The target is a tropomodulin-2-like protein from Anneissia japonica.

Target sequence: MEPENNLDVDKALKQVQENDPELTSLNMNNIKNIPIPTLISLSEALHKNTHLKTLSMASTDLTDRIAKALGEAIEANTALTCLNLESNFITGTGIQAIMKALLNNETLSELRIANQ

Starting nanobody, numbered sequentially along the chain: QVQLVETGGGLVQAGGSLRLSCATSGFDISIWFAGWYRQAPGKERELVASILSDGTINYADSVKGRFTISRDNAKNTISLEMNSLKPDDTAVYYCNIWPRRGVLYRNWGQGTQVTVSS

A model of the two together, with the target as the first chain:
Amino acid sequence: MEPENNLDVDKALKQVQENDPELTSLNMNNIKNIPIPTLISLSEALHKNTHLKTLSMASTDLTDRIAKALGEAIEANTALTCLNLESNFITGTGIQAIMKALLNNETLSELRIANQ
Amino acid sequence: QVQLVETGGGLVQAGGSLRLSCATSGFDISIWFAGWYRQAPGKERELVASILSDGTINYADSVKGRFTISRDNAKNTISLEMNSLKPDDTAVYYCNIWPRRGVLYRNWGQGTQVTVSS
Repeated sequence: MEPENNLDVDKALKQVQENDPELTSLNMNNIKNIPIPTLISLSEALHKNTHLKTLSMASTDLTDRIAKALGEAIEANTALTCLNLESNFITGTGIQAIMKALLNNETLSELRIANQ
Repeated sequence: QVQLVETGGGLVQAGGSLRLSCATSGFDISIWFAGWYRQAPGKERELVASILSDGTINYADSVKGRFTISRDNAKNTISLEMNSLKPDDTAVYYCNIWPRRGVLYRNWGQGTQVTVSS
């Protein structure tokens, strides 16, 4: 039985979009049914966010579409150091997008992307 | 502590073949993503082939059908077989590995030069 995550996703998205210096770690693990536009907006917000160090999205039913958006964000982002994408539905195409983005990122230090 | 040594480059005529090898140490590559990259003078480094821990393989469109990546987990080596080489394949070729879980490795080896003459 997976632990319940009561995070207010819309509030968290707004914090990331506004570059809130208080939000340095965001745990979205186990949250299902997040609307695709919300996940895309979160990925886009990471492009310019300078405070979020840790983002966990394990078991959130992510697919290649979101992995590609996250790859684009990782390529530009210089704050995020730990990214957890374990236990999702990311295929080789999405994983390759992340690997390509890592070629241009110098700040991400930990990646978890197993169990897809 | 991870070390990457690329070998097998050289000068070949267009249409020729080369086999590159990447010796890795310090990590068990059976649990890592591995890739071959190349960088031509004045251009950005690009990913040309990758092999994932589950055996999934991807190629850049420019090399698809001509290059083959493979991995020997017992010897901790990653290979790139390059056939039907073109002058546009001229570059320094690098291997690198990426974890599926844990600390990212960002050190590049010296690479191996591939030069394809017309």

All structures and outcomes here are computed predictions about the interface, not measurements.

## Variant 1

Q: The nanobody's L52, in CDR2, rests against target I95. What does L52->H do?

A: The variant underperforms the starting design in silico, and no reliable complex emerges. Polar histidine is probably a poor partner for hydrophobic I95.

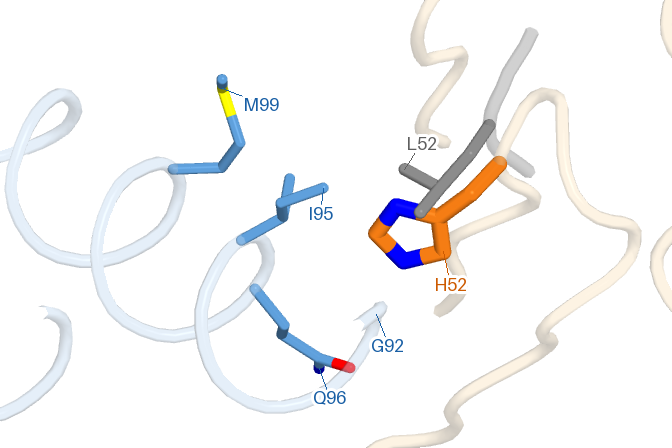
L52->H near target I95 and M99, with the old side chain gray, the new one orange and target residues blue. Dashes in these pictures mark polar contacts in a single prediction; some don't hold up in repeat predictions, and the text doesn't count them.

## Variant 2

Q: F33 in CDR1 contacts target I95, M99 and I113, while R100 in CDR3 makes a backbone hydrogen bond with I113. What about F33->Y with R100->G?

A: Predicted binding is stronger, and this becomes the working design. Y33 keeps only M99, but G100 bonds to the backbones of I113 and A114, and binder W32 gains target I95. Dropping arginine's bulk may let the loops settle closer, though neither mutation is tested alone.

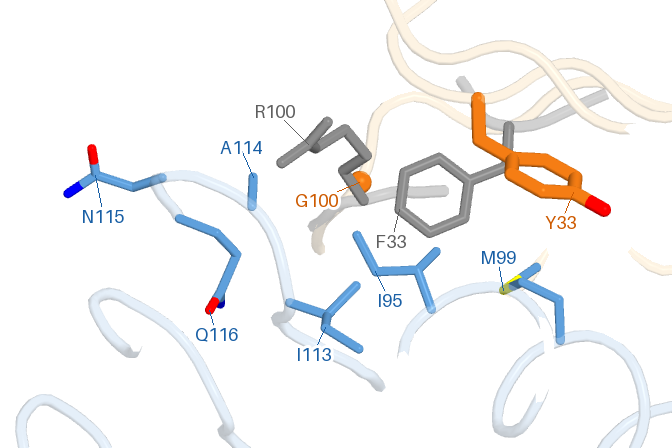
R100->G and F33->Y beside target I95, M99, I113 and A114.

## Variant 3

Q: V103 in CDR3 only grazes target S109 and E110. Does V103->G matter?

A: The modelled interface deteriorates. Glycine grazes the same residues, while binder N58 loses target G92 and T93. Valine favors an extended backbone, so it may brace CDR3 along the target's strand.

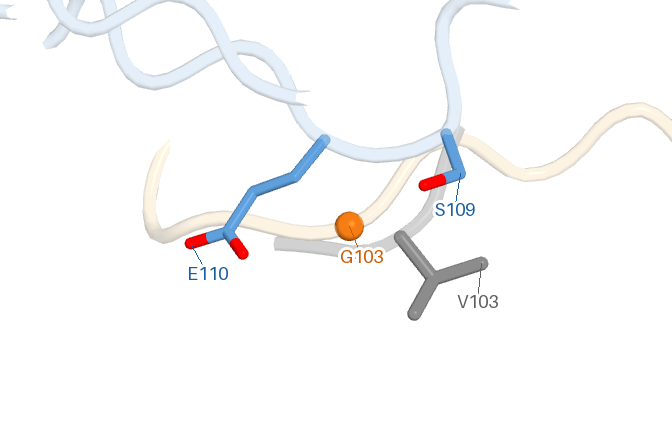
V103->G beside target S109 and E110.

## Variant 4

Q: W32 in CDR1 covers target I95, I113 and A114. L104 in CDR3 nestles among target L102, L108, S109 and L111. How do W32->F and L104->F fare?

A: The pair underperforms badly in silico, yielding no trustworthy structure. Phenylalanine could be too small at 32, too bulky at 104, or both.

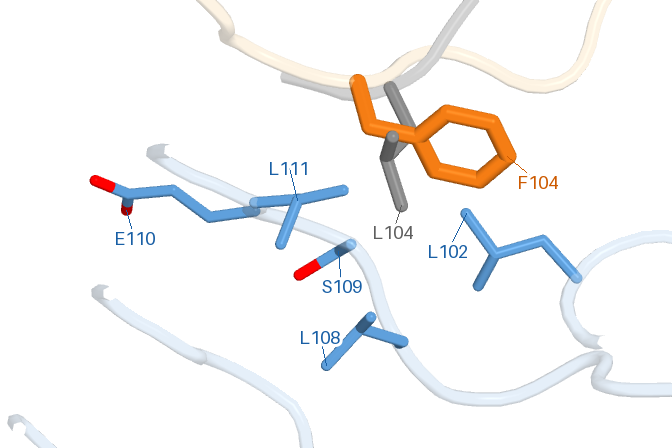
L104->F among target L102, L108, S109 and L111.

## Variant 5

Q: Y59 in CDR2 brushes target Q96, and L104 occupies that leucine-rich patch. What follows from Y59->F with L104->I?

A: The modelled interface improves, and the working design takes both. F59 still just brushes Q96. I104 keeps leucine's contacts, including a backbone bond to S109, and adds E110, while binder R106 meets target E106. Isoleucine's strand-favoring shape may help, though the credit cannot be divided.

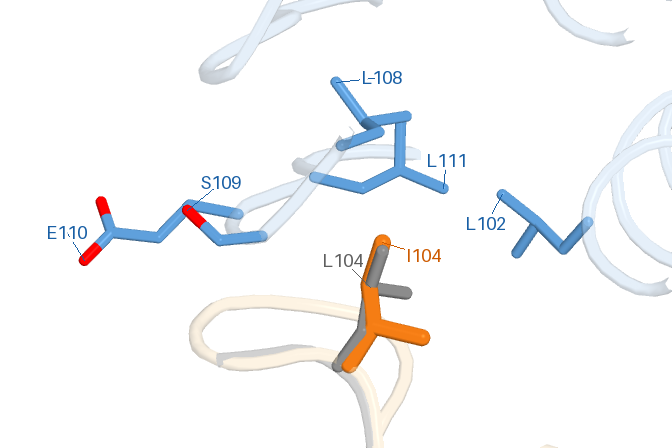
L104->I among target L102, L108, S109, E110 and L111.

## Variant 6

Q: G102 in CDR3 forms a backbone hydrogen bond with target L111. What happens with G102->P?

A: Predicted binding is much weaker. The bond survives and proline adds contact with target E110 and R112, so the contacts do not explain it. This position may need glycine's small size or flexibility.

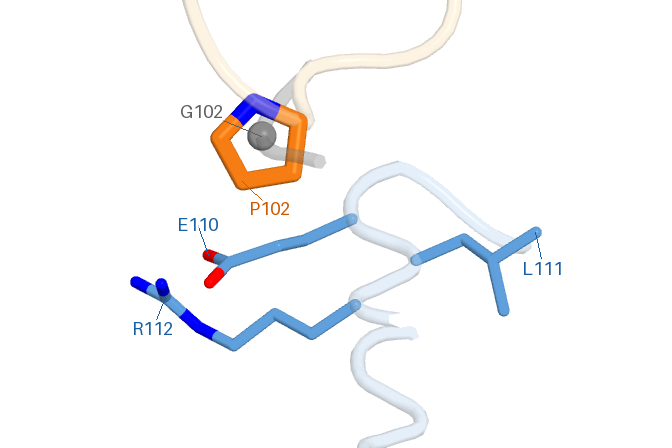
G102->P beside target E110, L111 and R112.

## Variant 7

Q: V103 skims target S109 and E110, and I104 lies against the target's leucines. What of V103->N with I104->Q?

A: This variant is predicted to bind far worse, and its placement is uncertain. Polar amides plausibly supply neither the strand preference nor the hydrophobic surface of the residues they replace.

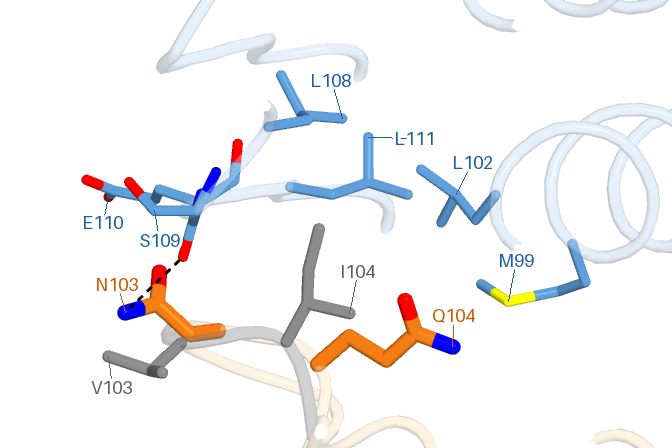
I104->Q and V103->N near target L102, L108, S109, E110 and L111.

## Variant 8

Q: P99 in CDR3 hardly reaches target A114, while I104 touches E110 as well as the leucines. What do P99->D and I104->L bring?

A: Together they underperform in silico. D99 finds no lasting partner, L104 loses target E110, and binder R106 leaves target E106. This mirrors variant 5 and hints that isoleucine fits better, although losing proline's rigidity could also matter.

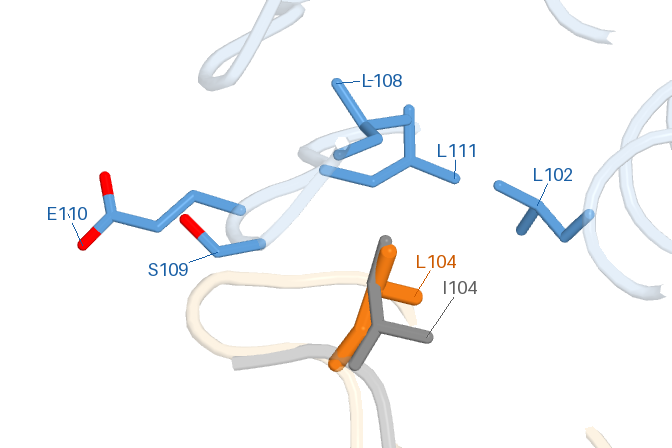
I104->L among target L102, L108, S109, E110 and L111.

## Variant 9

Q: S50 in CDR2 has no consistent contact with the target. What does S50->L change?

A: Predicted binding is much stronger, and L50 joins the working design. It reaches I95 and Q96 on the target's helix, probably burying hydrophobic surface that serine was too short to cover.

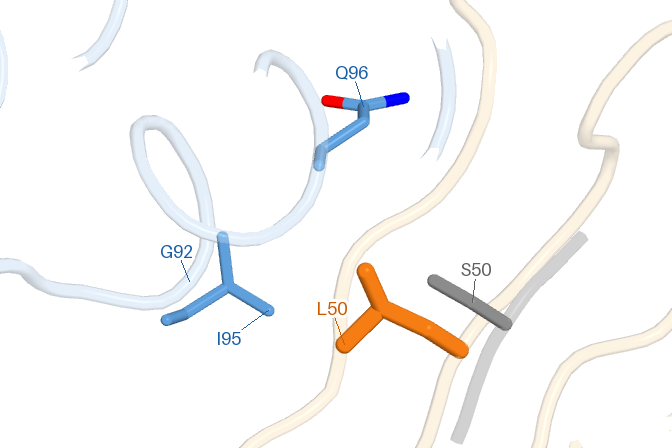
S50->L beside target G92, I95 and Q96.

## Variant 10

Q: G100 bonds to the backbone of target I113 and A114, and G102 to that of L111. How does G100->D with G102->L compare?

A: The modelled interface deteriorates. The new leucine keeps its bond and touches target R112, but D100 loses steady contact, and binder W32 leaves target I95. Added side chains may push CDR3 out of position.

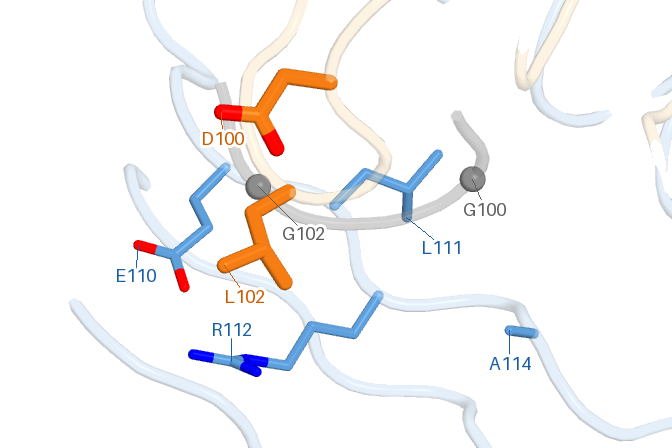
G102->L and G100->D near target L111, R112 and A114.

## Variant 11

Q: L52 touches target I95, and G102 pairs with target L111. What results from L52->F with G102->S?

A: The variant falls far behind the working design in silico. S102 preserves the backbone bond, but F52 contacts I113 instead of I95. Binder W32 loses both of those, and L50 loses target Q96. The new ring may crowd its neighbors, though serine could share the blame.

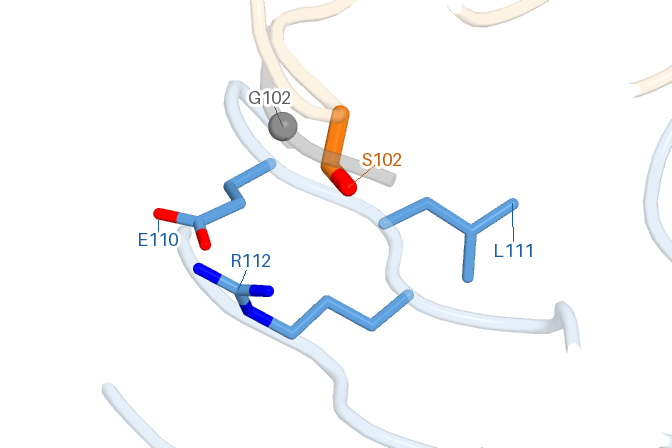
G102->S beside target E110, L111 and R112.

## Variant 12

Q: N58 in CDR2 touches target G92 and hydrogen-bonds to Q96, while G102 pairs with L111. What about N58->D with G102->F?

A: Predicted binding is far weaker. D58 adds a bond to target T93's backbone and F102 meets R112, yet binder G100 loses its bond to I113 and W32 loses I95. Bulk at 102 may disturb the backbone pairing, though aspartate's part is unresolved.

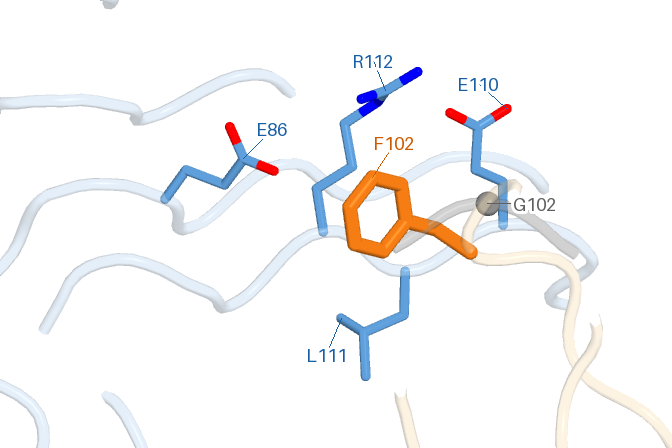
G102->F near target E86, L111 and R112.

## Variant 13

Q: G100 lies along the backbone of target I113 and A114. What does G100->D do alone?

A: It is predicted to bind much worse, a larger drop than when paired in variant 10. The backbone bonds remain and aspartate touches A114, but binder W32 loses target I95, I113 and A114. A side chain here seems to displace the tryptophan.

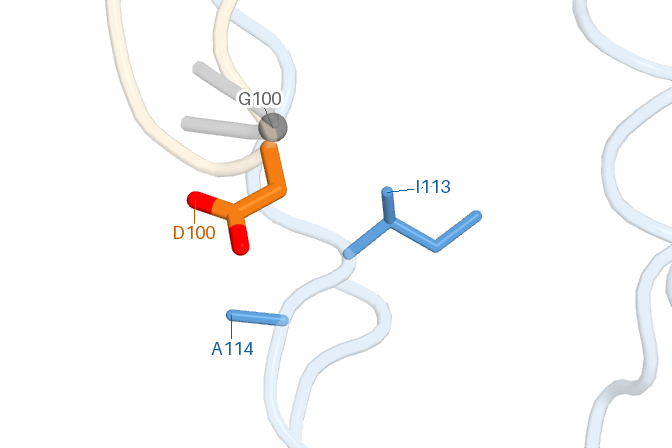
G100->D beside target I113 and A114.

## Variant 14

Q: N58 bonds to target Q96. R106 in CDR3 bonds to the backbone of target N105 and L108 and touches target E106. What follows from N58->F with R106->E?

A: The modelled interface deteriorates sharply, and the nanobody shifts. F58 touches target G92, I95 and Q116 but lacks the Q96 bond, and W32 loses its contacts. The new glutamate forfeits arginine's bonds and sits near target E106, probably repelling it. Either mutation could be responsible.

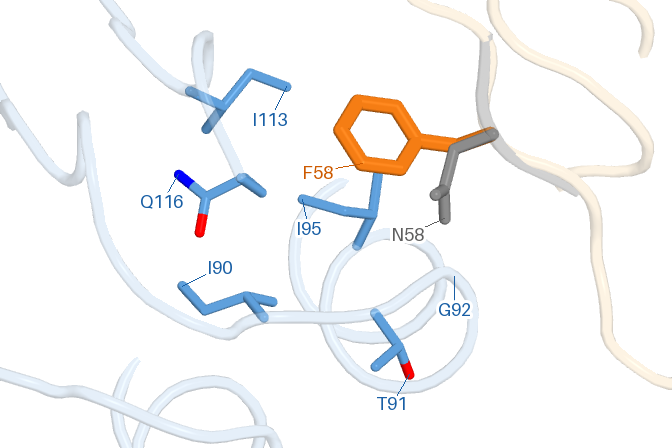
N58->F near target G92, I95 and Q116, with the old binder laid onto the new pose.

## Variant 15

Q: Y33 leans on target M99, and R101 in CDR3 lies against target R112. How do Y33->L and R101->E fare?

A: They underperform heavily in silico. L33 retains M99, while E101 only skims target E110 and R112, despite a charge that might suit the latter. Smaller side chains may cover less surface, but the contacts leave so large a drop unexplained.

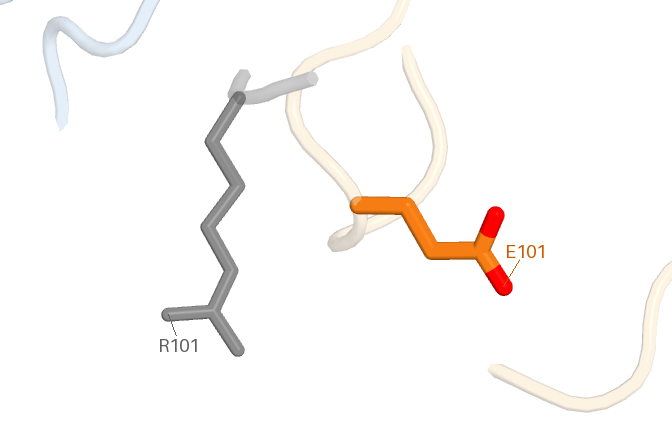
R101->E, with the old binder laid onto the new pose and no target residue close enough to draw.

## Variant 16

Q: N58 contacts target G92 and Q96, and G100 pairs with I113 and A114. What happens with N58->S and G100->I?

A: Predicted binding is much weaker. S58 keeps the Q96 bond but loses G92. I100 keeps the backbone bonds and touches A114, while binder W32 again loses target I95, I113 and A114. The echo of variant 13 suggests that bulk at 100 matters more than charge.

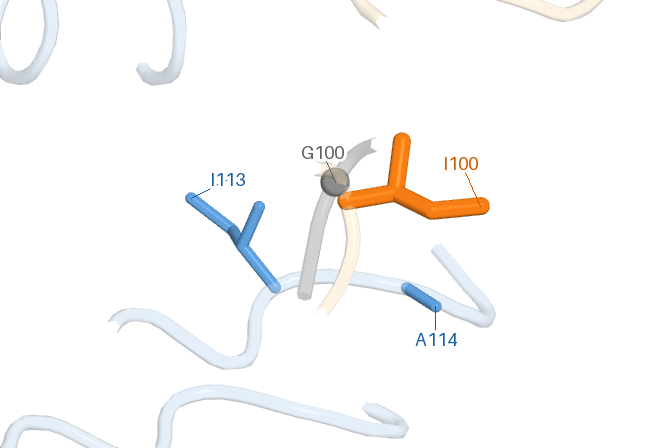
G100->I beside target I113 and A114.

## The overall best design

Variant 9 carries F33->Y, S50->L, Y59->F, R100->G and L104->I. It far outperforms the starting design in silico, with a confidently predicted interface.

Final sequence: QVQLVETGGGLVQAGGSLRLSCATSGFDISIWYAGWYRQAPGKERELVALILSDGTINFADSVKGRFTISRDNAKNTISLEMNSLKPDDTAVYYCNIWPGRGVIYRNWGQGTQVTVSS

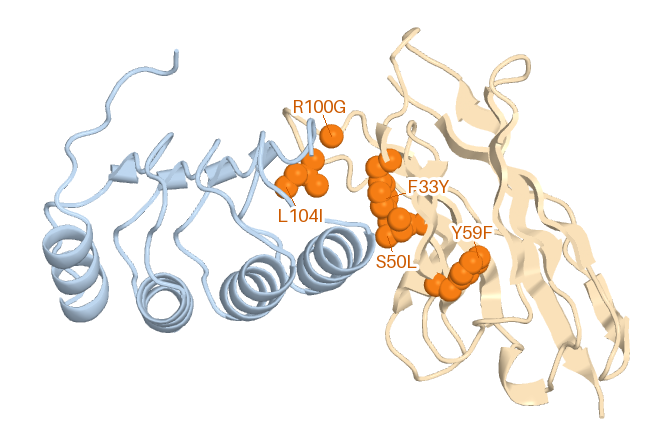
The final complex, with the target pale blue, the binder pale orange and the mutated side chains as orange spheres.

On the target's helix, the predictions favor hydrophobic cover. Binder L50, L52 and W32 surround I95, Y33 and W98 meet M99, and framework Y37, R45 and W108 lie against L103. Polar N58 supplies a hydrogen bond to target Q96.

Along target S109 to A114, they favor backbone pairing with CDR3: glycines at binder positions 100 and 102, valine at 103, and a branched hydrophobic residue at 104, probably isoleucine, against the target's leucines. Binder R106 suits the target's backbone at N105 and L108 and its acidic E106.

The predictions disfavor histidine at binder 52, proline at 102, glycine at 103, and side chains at 100 that dislodge W32. Less certainly, since these came in pairs, they disfavor other residues at 102, aromatic or polar residues at 104, and glutamate at 101 or 106.